Mutating a nanobody against a Saccharibacteria protein

The target was a pyridoxamine 5'-phosphate oxidase N-terminal domain-containing protein from unclassified Candidatus Saccharibacteria, possibly a single domain of it: MNEHIQNVLKNNALLVLSTICDDGAPWGTPVHFAYDEKYLYWFSFDNSTHSTNITRDGRVFITVFSTTQNPTAKEDRSALYISTHAQALEGEDAVVAQDIFADRVSGERKLGEGAHMYRAAIGTLNEEKSDGQRYYLRSSGQ

The starting binder was a 113-residue nanobody: DVQLQASGGGSVQAGGSLRLSCVASQNNLFSYIAGWYRQVPGSQRERVALIAGGYMWYAGSVEGRFTISRDNAKNSIYLQMNNLKPEDSAVYYCRARNSKTYWGQGTQVTVSS

A model of the two together, with the target as the first chain:
Amino acid sequence: MNEHIQNVLKNNALLVLSTICDDGAPWGTPVHFAYDEKYLYWFSFDNSTHSTNITRDGRVFITVFSTTQNPTAKEDRSALYISTHAQALEGEDAVVAQDIFADRVSGERKLGEGAHMYRAAIGTLNEEKSDGQRYYLRSSGQ
Amino acid sequence: DVQLQASGGGSVQAGGSLRLSCVASQNNLFSYIAGWYRQVPGSQRERVALIAGGYMWYAGSVEGRFTISRDNAKNSIYLQMNNLKPEDSAVYYCRARNSKTYWGQGTQVTVSS
Repeated sequence: MNEHIQNVLKNNALLVLSTICDDGAPWGTPVHFAYDEKYLYWFSFDNSTHSTNITRDGRVFITVFSTTQNPTAKEDRSALYISTHAQALEGEDAVVAQDIFADRVSGERKLGEGAHMYRAAIGTLNEEKSDGQRYYLRSSGQ
Repeated sequence: DVQLQASGGGSVQAGGSLRLSCVASQNNLFSYIAGWYRQVPGSQRERVALIAGGYMWYAGSVEGRFTISRDNAKNSIYLQMNNLKPEDSAVYYCRARNSKTYWGQGTQVTVSS
């Protein structure tokens, strides 16, 4: 994974998850997240608006950006722009996602009580659209 | 106060088997997320196998060779390791995660060619 992308993921606690409502309108939800080399992970109740939207249509747009008060370094103003697909996790995929999430985000999250771990692929960097501050990534996979 | 005691490590030739055990000093310590991790000196601990809610997860490098199991009556988890390879040599740690995270002391596994 690109060093700059890793720094944005490491230094920021929230992603903003943009989902598609039933009427086609955008819906934006900040969520705490964890990550590995391939995926972003978050926990959500299934009846939340963003989770209902994902169940209907898995296409999402994800942003991760710095909100620091003193952005003195270029990395502090860097952002990820990720076009990808989100899905609720079941079985063994949910188990590993829970463990990865728990390493980064405090608090116990129990699966199977109207709640799931979700993931979205980080995807591939588009170097032609990206610069030293804006990193555009795309995954068509599910 | 709360203790996880790992055991069952040792030396074995490639292709051999070992069974690790981890016993908790309190009931229900393995009720949420439980698992085995391993560490080679100079590297970070890596996830090997996890068990939660009746489901299991395995690292790709051990899938099909290792099996995690849980016995709540004995407050224990196990790791059956078959067809061991030299790359599996490491200190193996058990972990219980609930409201807090608890680590076992580790047990050495050494696999020779």

The site centered on a target helix in which acidic Glu92, Asp99 and Asp103 lay among nonpolar Val95, Val96 and Ile100. The binder initially met the two aspartates with Arg47, Arg95 and Arg97 and covered the valines with Leu50, Ala52 and Trp57. Its Tyr32 reached target Gln98 and the stretch from Glu108 to Lys110.

All structures and effects on binding were computed, not measured. Each candidate was built on the parent, meaning the best design up to that point. Residues are numbered sequentially along each chain, without an antibody scheme.

1. The binder with lysine in place of Gly54, in CDR2, was predicted to match the parent. Neither residue made steady contact with the target, so the added positive charge apparently found no partner. The mutation was not kept.

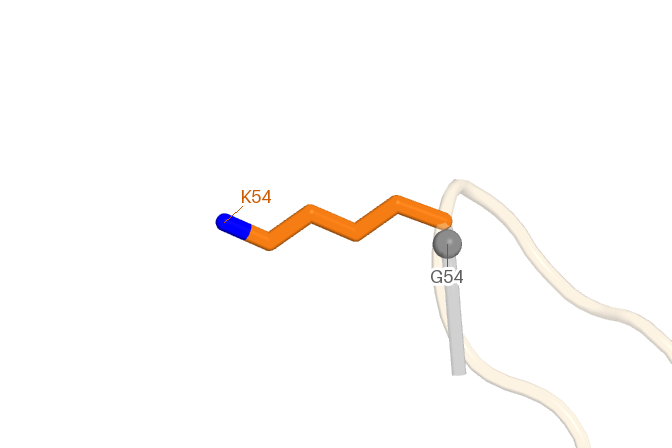
Lysine (orange) in place of binder Gly54 (gray), with no target residue (blue in the close-ups) near enough to be drawn. Only one of the repeated predictions is pictured each time, with dashes for its possible hydrogen bonds; the text goes by what most predictions agree on, which may be fewer bonds.

2. Once CDR2 had tyrosine in place of Leu50 and proline in place of Ala52, the modelled interaction was severely undermined. In the parent, Leu50 lay against target Val95, Val96 and Asp99, and Ala52 against target Val95. The candidate could not be placed reliably and was dropped. A bulky ring may have crowded the helix, or proline may have distorted the binder's backbone.

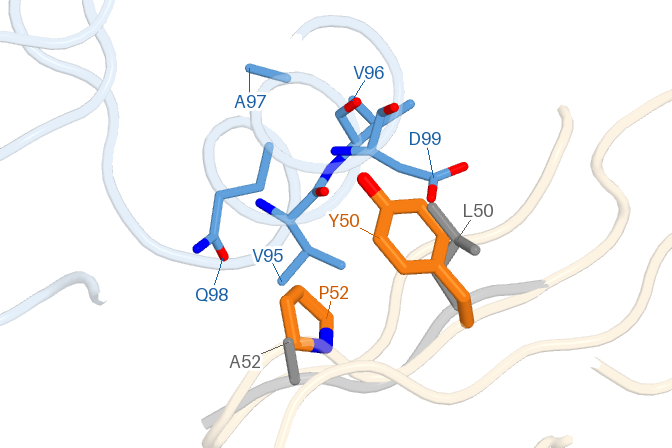
Tyrosine and proline in place of binder Leu50 and Ala52, overlaid on the parent's pose beside target Val95, Val96 and Asp99.

3. With leucine in place of Asn98, in CDR3, predicted affinity was essentially unaltered. The asparagine had only grazed target Glu108, and leucine made no lasting contact, suggesting that there was little to lose here. The parent was retained.

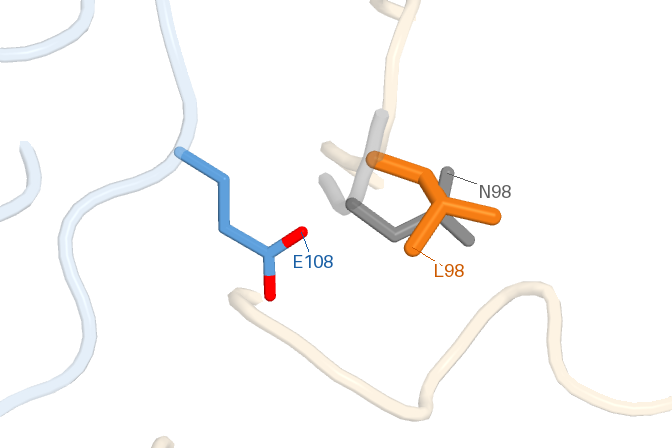
Leucine in place of binder Asn98, near target Glu108.

4. The candidate with phenylalanine in place of Arg97, in CDR3, was predicted to fall far short of the parent. Arginine had formed salt bridges with target Asp99 and Asp103, while resting on target Ala102 and hydrogen bonding to its backbone. An aromatic ring supplies neither the charge nor the donor groups, which probably explains why no credible binding arrangement emerged. Arg97 stayed.

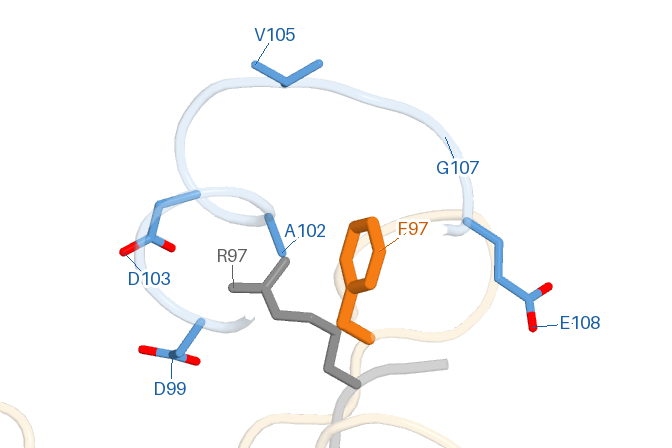
Phenylalanine in place of binder Arg97, with target residues including Asp99, Ala102 and Asp103.

5. When alanine was put in place of Leu50 and proline in place of Ala52, the computed interaction was greatly weakened. The parent's packing around target Val95 gave way to an uncertain placement, and the pair was discarded. Proline had now accompanied both a larger and a smaller residue at position 50, making it a suspect, but both candidates had also lost the leucine.

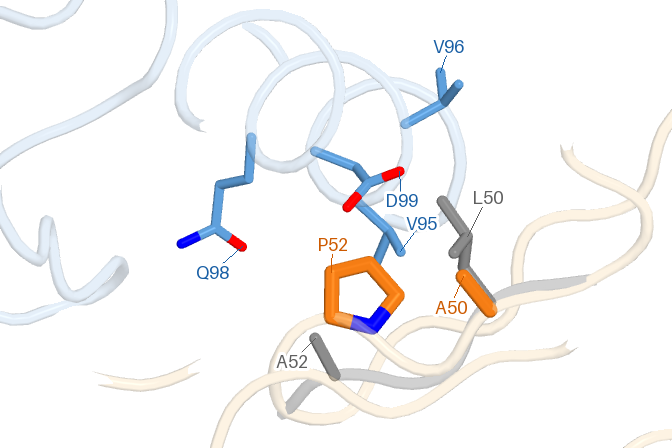
Alanine and proline in place of binder Leu50 and Ala52, overlaid on the parent's pose beside target Val95, Val96, Gln98 and Asp99.

6. For alanine in place of Asn98, expected affinity was about the same. The faint contact with target Glu108 disappeared, binder Tyr32 stopped leaning on target Arg109, and binder Arg97 moved its hydrogen bond from the backbone of target Ala102 to that of Asp99. These adjustments seemed to matter little overall, and the parent stood.

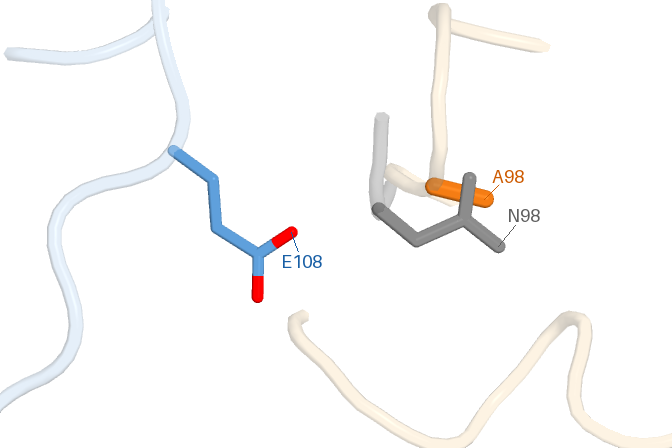
Alanine in place of binder Asn98, near target Glu108.

7. The binder with valine in place of Ile33, in CDR1, and leucine in place of Asn98 was predicted to outbind the parent. Ile33 had touched target Gln98 and Asp99, whereas the shorter valine sat against target Val95 and Asp99. Leu98 had no steady partner. The whole binder shifted: its Tyr32 left target Glu108 and Arg109 for Val95, its Tyr37 hydrogen bonded to target Asp103, and its Gly54 backbone bonded to target Glu92. Since Leu98 alone had been neutral, valine was the likelier cause, perhaps by letting the binder settle differently on the helix. Both mutations were carried forward.

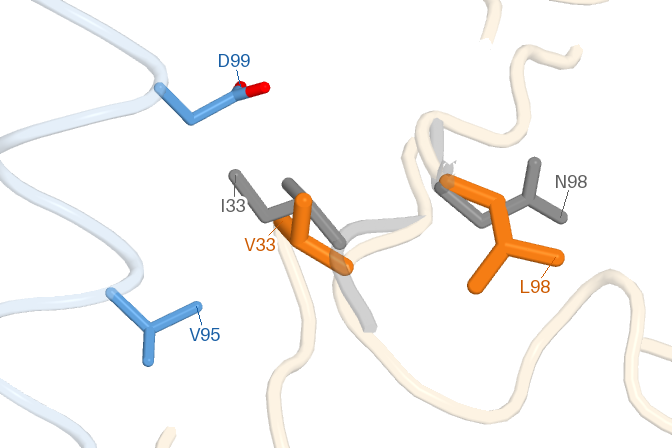
Valine and leucine in place of binder Ile33 and Asn98, with the old binder overlaid on the new pose beside target Val95 and Asp99.

8. Once CDR2 carried serine in place of Gly54 and threonine in place of Tyr55, the predicted interaction was badly undermined. Both original residues had made backbone hydrogen bonds to target Glu92, and the tyrosine had lain against target Asp93 and Val96. Serine held no contact, while threonine met target Gly91 and Val95. The binder moved, also losing the hydrogen bonds from its Tyr37 to target Asp103 and its Trp57 to target Asp36. The loop may have needed glycine's flexibility in this parent, though neither mutation was isolated. Neither was kept.

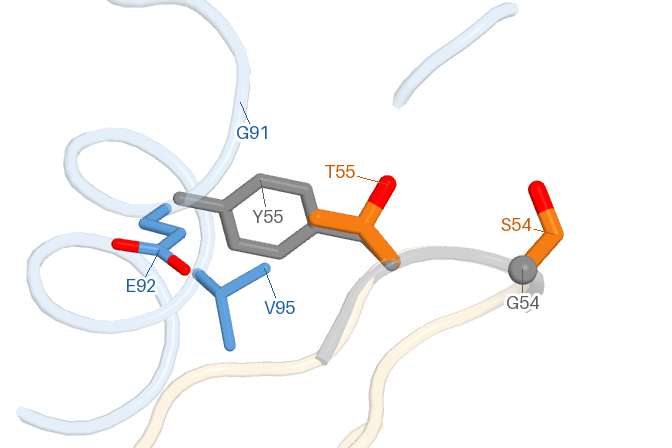
Serine and threonine in place of binder Gly54 and Tyr55, with the old binder overlaid on the new pose beside target Gly91, Glu92 and Val95.

9. With alanine in place of Tyr55, predicted affinity improved. Tyrosine's backbone bond to target Glu92 and its contacts with Asp93 and Val96 gave way to simple packing against Glu92, and binder Leu50 gained contact with target Asp99. A methyl group may have fitted this end of the helix more easily than a large ring. This candidate became the parent.

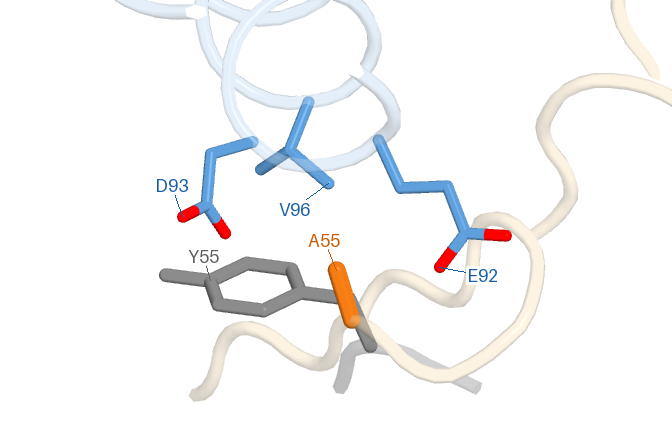
Alanine in place of binder Tyr55, beside target Glu92, Asp93 and Val96.

10. The binder with leucine in place of Gly53, in CDR2, was predicted to underperform the parent by a wide margin. Glycine had only brushed target Glu92, yet the candidate had no dependable pose and was dropped. The loop may have required a backbone shape that favors glycine, or lacked room for leucine.

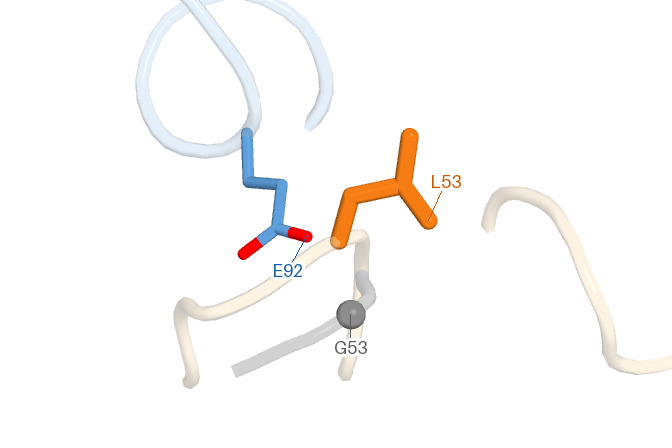
Leucine in place of binder Gly53, overlaid on the parent's pose near target Glu92.

11. Once lysine stood in place of Leu50, the modelled interaction was sharply weakened. Leucine had nestled against target Asp99 and Ile100, and no convincing complex formed with lysine. Despite the acidic surroundings, burying a charge at this packing position was probably costly. Leu50 remained.

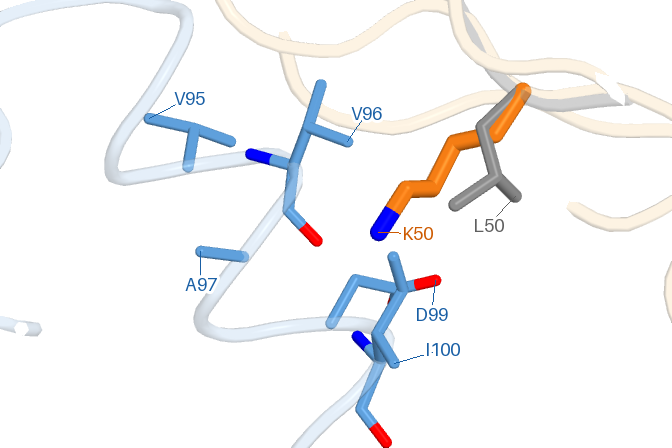
Lysine in place of binder Leu50, overlaid on the parent's pose beside target Val95, Val96, Asp99 and Ile100.

12. For alanine in place of Arg97, computed affinity was heavily compromised. The salt bridges to target Asp99 and Asp103 were replaced by a glancing contact with Ala102. The binder slid, its Tyr37 switching from target Asp103 to Asp99 and its Arg47 gaining a salt bridge to that same residue. This apparently could not make up for the missing arginine, and the mutation was rejected.

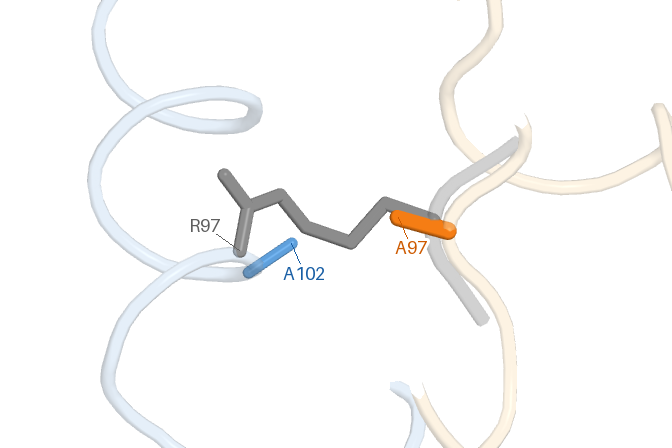
Alanine in place of binder Arg97, with the old binder overlaid on the new pose near target Ala102.

13. The candidate with asparagine in place of Arg97 was expected to bind far less well than the parent. Asparagine hydrogen bonded to target Asp99 and touched Ala102, but the position's salt bridges were gone, the pose shifted, and binder Tyr37 lost target Asp103. Arg97 was retained. Taken with phenylalanine and alanine, this suggested a need for positive charge and reach that polarity alone could not meet.

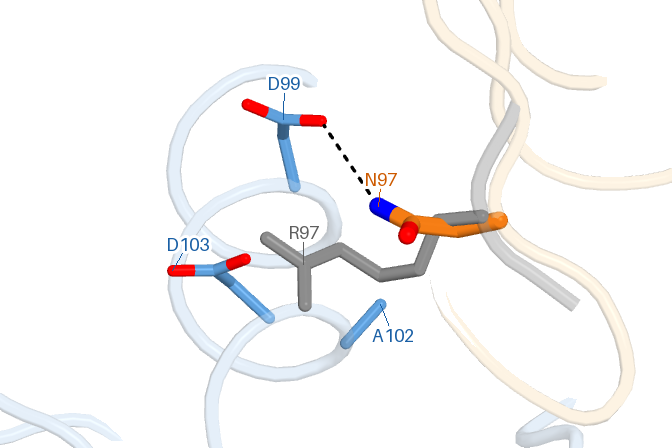
Asparagine in place of binder Arg97, with the old binder overlaid on the new pose beside target Asp99, Ala102 and Asp103.

14. Once CDR1 had arginine in place of Tyr32, the predicted interaction was strengthened. Tyrosine had rested on target Val95 and hydrogen bonded to Gln98, while arginine merely skimmed Val95, so the contacts did not explain the gain. Longer-range attraction to the acidic helix was one possibility. The mutation was carried forward.

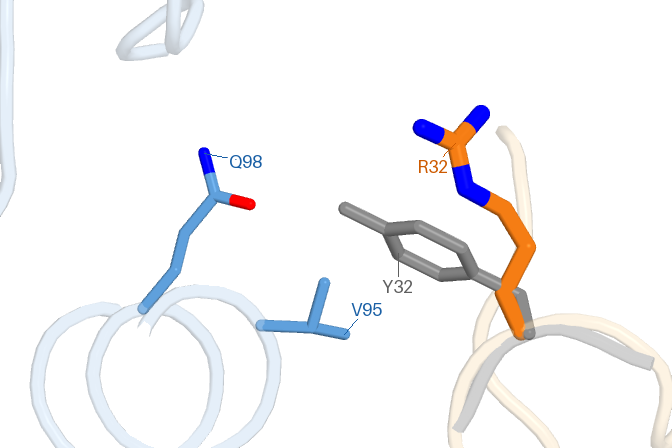
Arginine in place of binder Tyr32, beside target Val95 and Gln98.

15. With serine in place of Ala34, in CDR1, and lysine in place of Gly54, modelled affinity improved. Position 34 had no steady target contact before or after, and lysine kept glycine's backbone hydrogen bond to target Glu92, showing that this bond did not require glycine. The contacts offered no reason for the gain. Lysine had been tried alone only in a different parent, so neither mutation could take the credit. Both were kept.

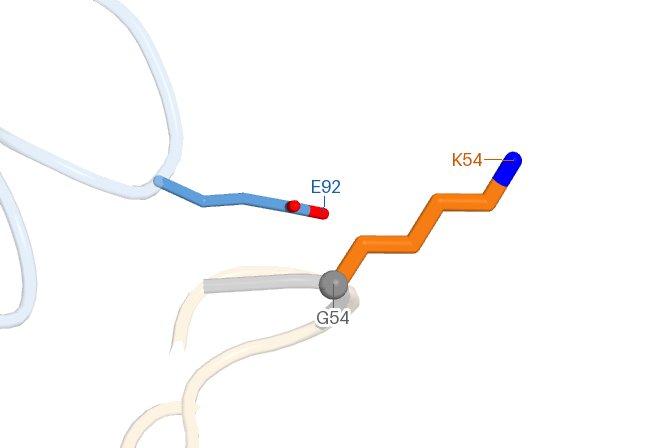
Lysine in place of binder Gly54, beside target Glu92.

16. The binder with isoleucine in place of Leu29, in CDR1, and aspartate in place of Lys100, in CDR3, was predicted to be on a par with the parent. Neither position engaged the target steadily in either design, which may be why even a charge reversal was tolerated. The parent was unchanged.

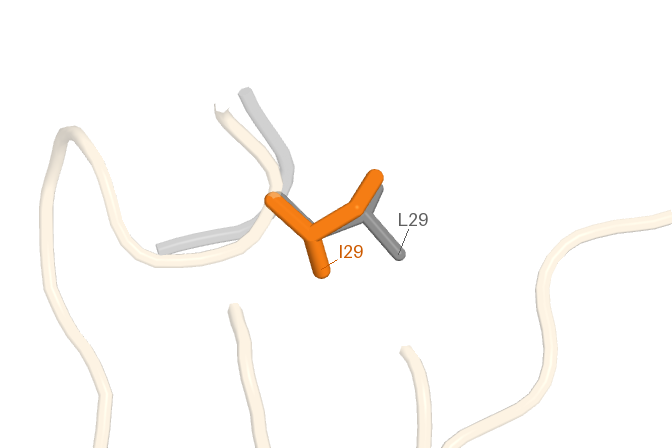
Isoleucine in place of binder Leu29, with no target residue near enough to be drawn.

17. When glutamate was put in place of Arg95, in CDR3, the computed interaction was severely undermined. Arginine had bridged target Asp99 and Asp103, and a negative charge there presumably repelled both. The candidate found no reliable placement and was discarded.

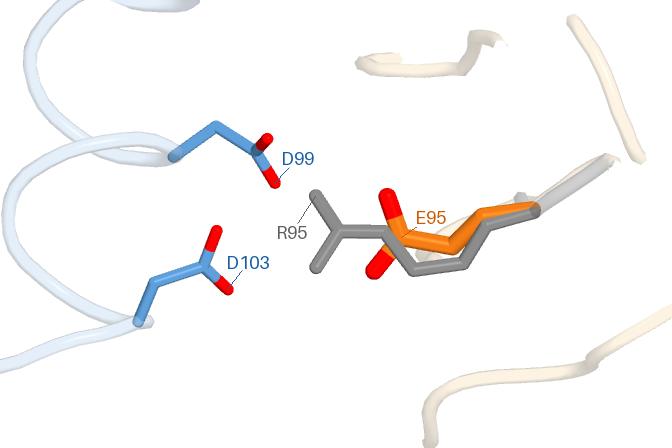
Glutamate in place of binder Arg95, overlaid on the parent's pose beside target Asp99 and Asp103.

The best design overall was candidate 15, which had acquired Arg32, Val33, Ser34, Lys54, Ala55 and Leu98. Its interface was modelled with confidence, and it was predicted to bind far better than the starting nanobody.

Its sequence was: DVQLQASGGGSVQAGGSLRLSCVASQNNLFSRVSGWYRQVPGSQRERVALIAGKAMWYAGSVEGRFTISRDNAKNSIYLQMNNLKPEDSAVYYCRARLSKTYWGQGTQVTVSS

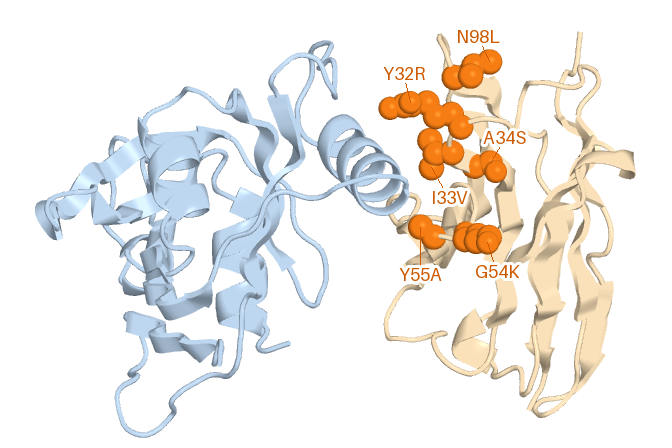
The whole final complex, with the target pale blue, the binder pale orange and the side chains that differ from the start as orange spheres.

Above all, the predictions favored positive charge facing target Asp99 and Asp103. Binder Arg95 and Arg97 each formed salt bridges with both, supported at Asp103 by the framework's Arg47 and Tyr37. Beside this cluster, the favored design covered target Val95, Val96 and Ile100 with nonpolar binder residues: Val33, Leu50, Ala52 and Trp57. Arginine was preferred to tyrosine at binder position 32, and in the final model it lay against target Val95 and hydrogen bonded to Gln98.

Near target Glu92, the predictions favored glycine at binder position 53, a backbone hydrogen bond from position 54 and a small alanine at 55. The binder's Trp57, Gly60 and Glu63 added polar links to a target loop at Asp36, Glu37 and Lys38, though their importance was not tested. The changes to avoid, by these predictions, were a neutral residue at binder position 97, an acid at 95, lysine at 50, bulk at 53, proline at 52 combined with the loss of Leu50, and serine at 54 paired with threonine at 55.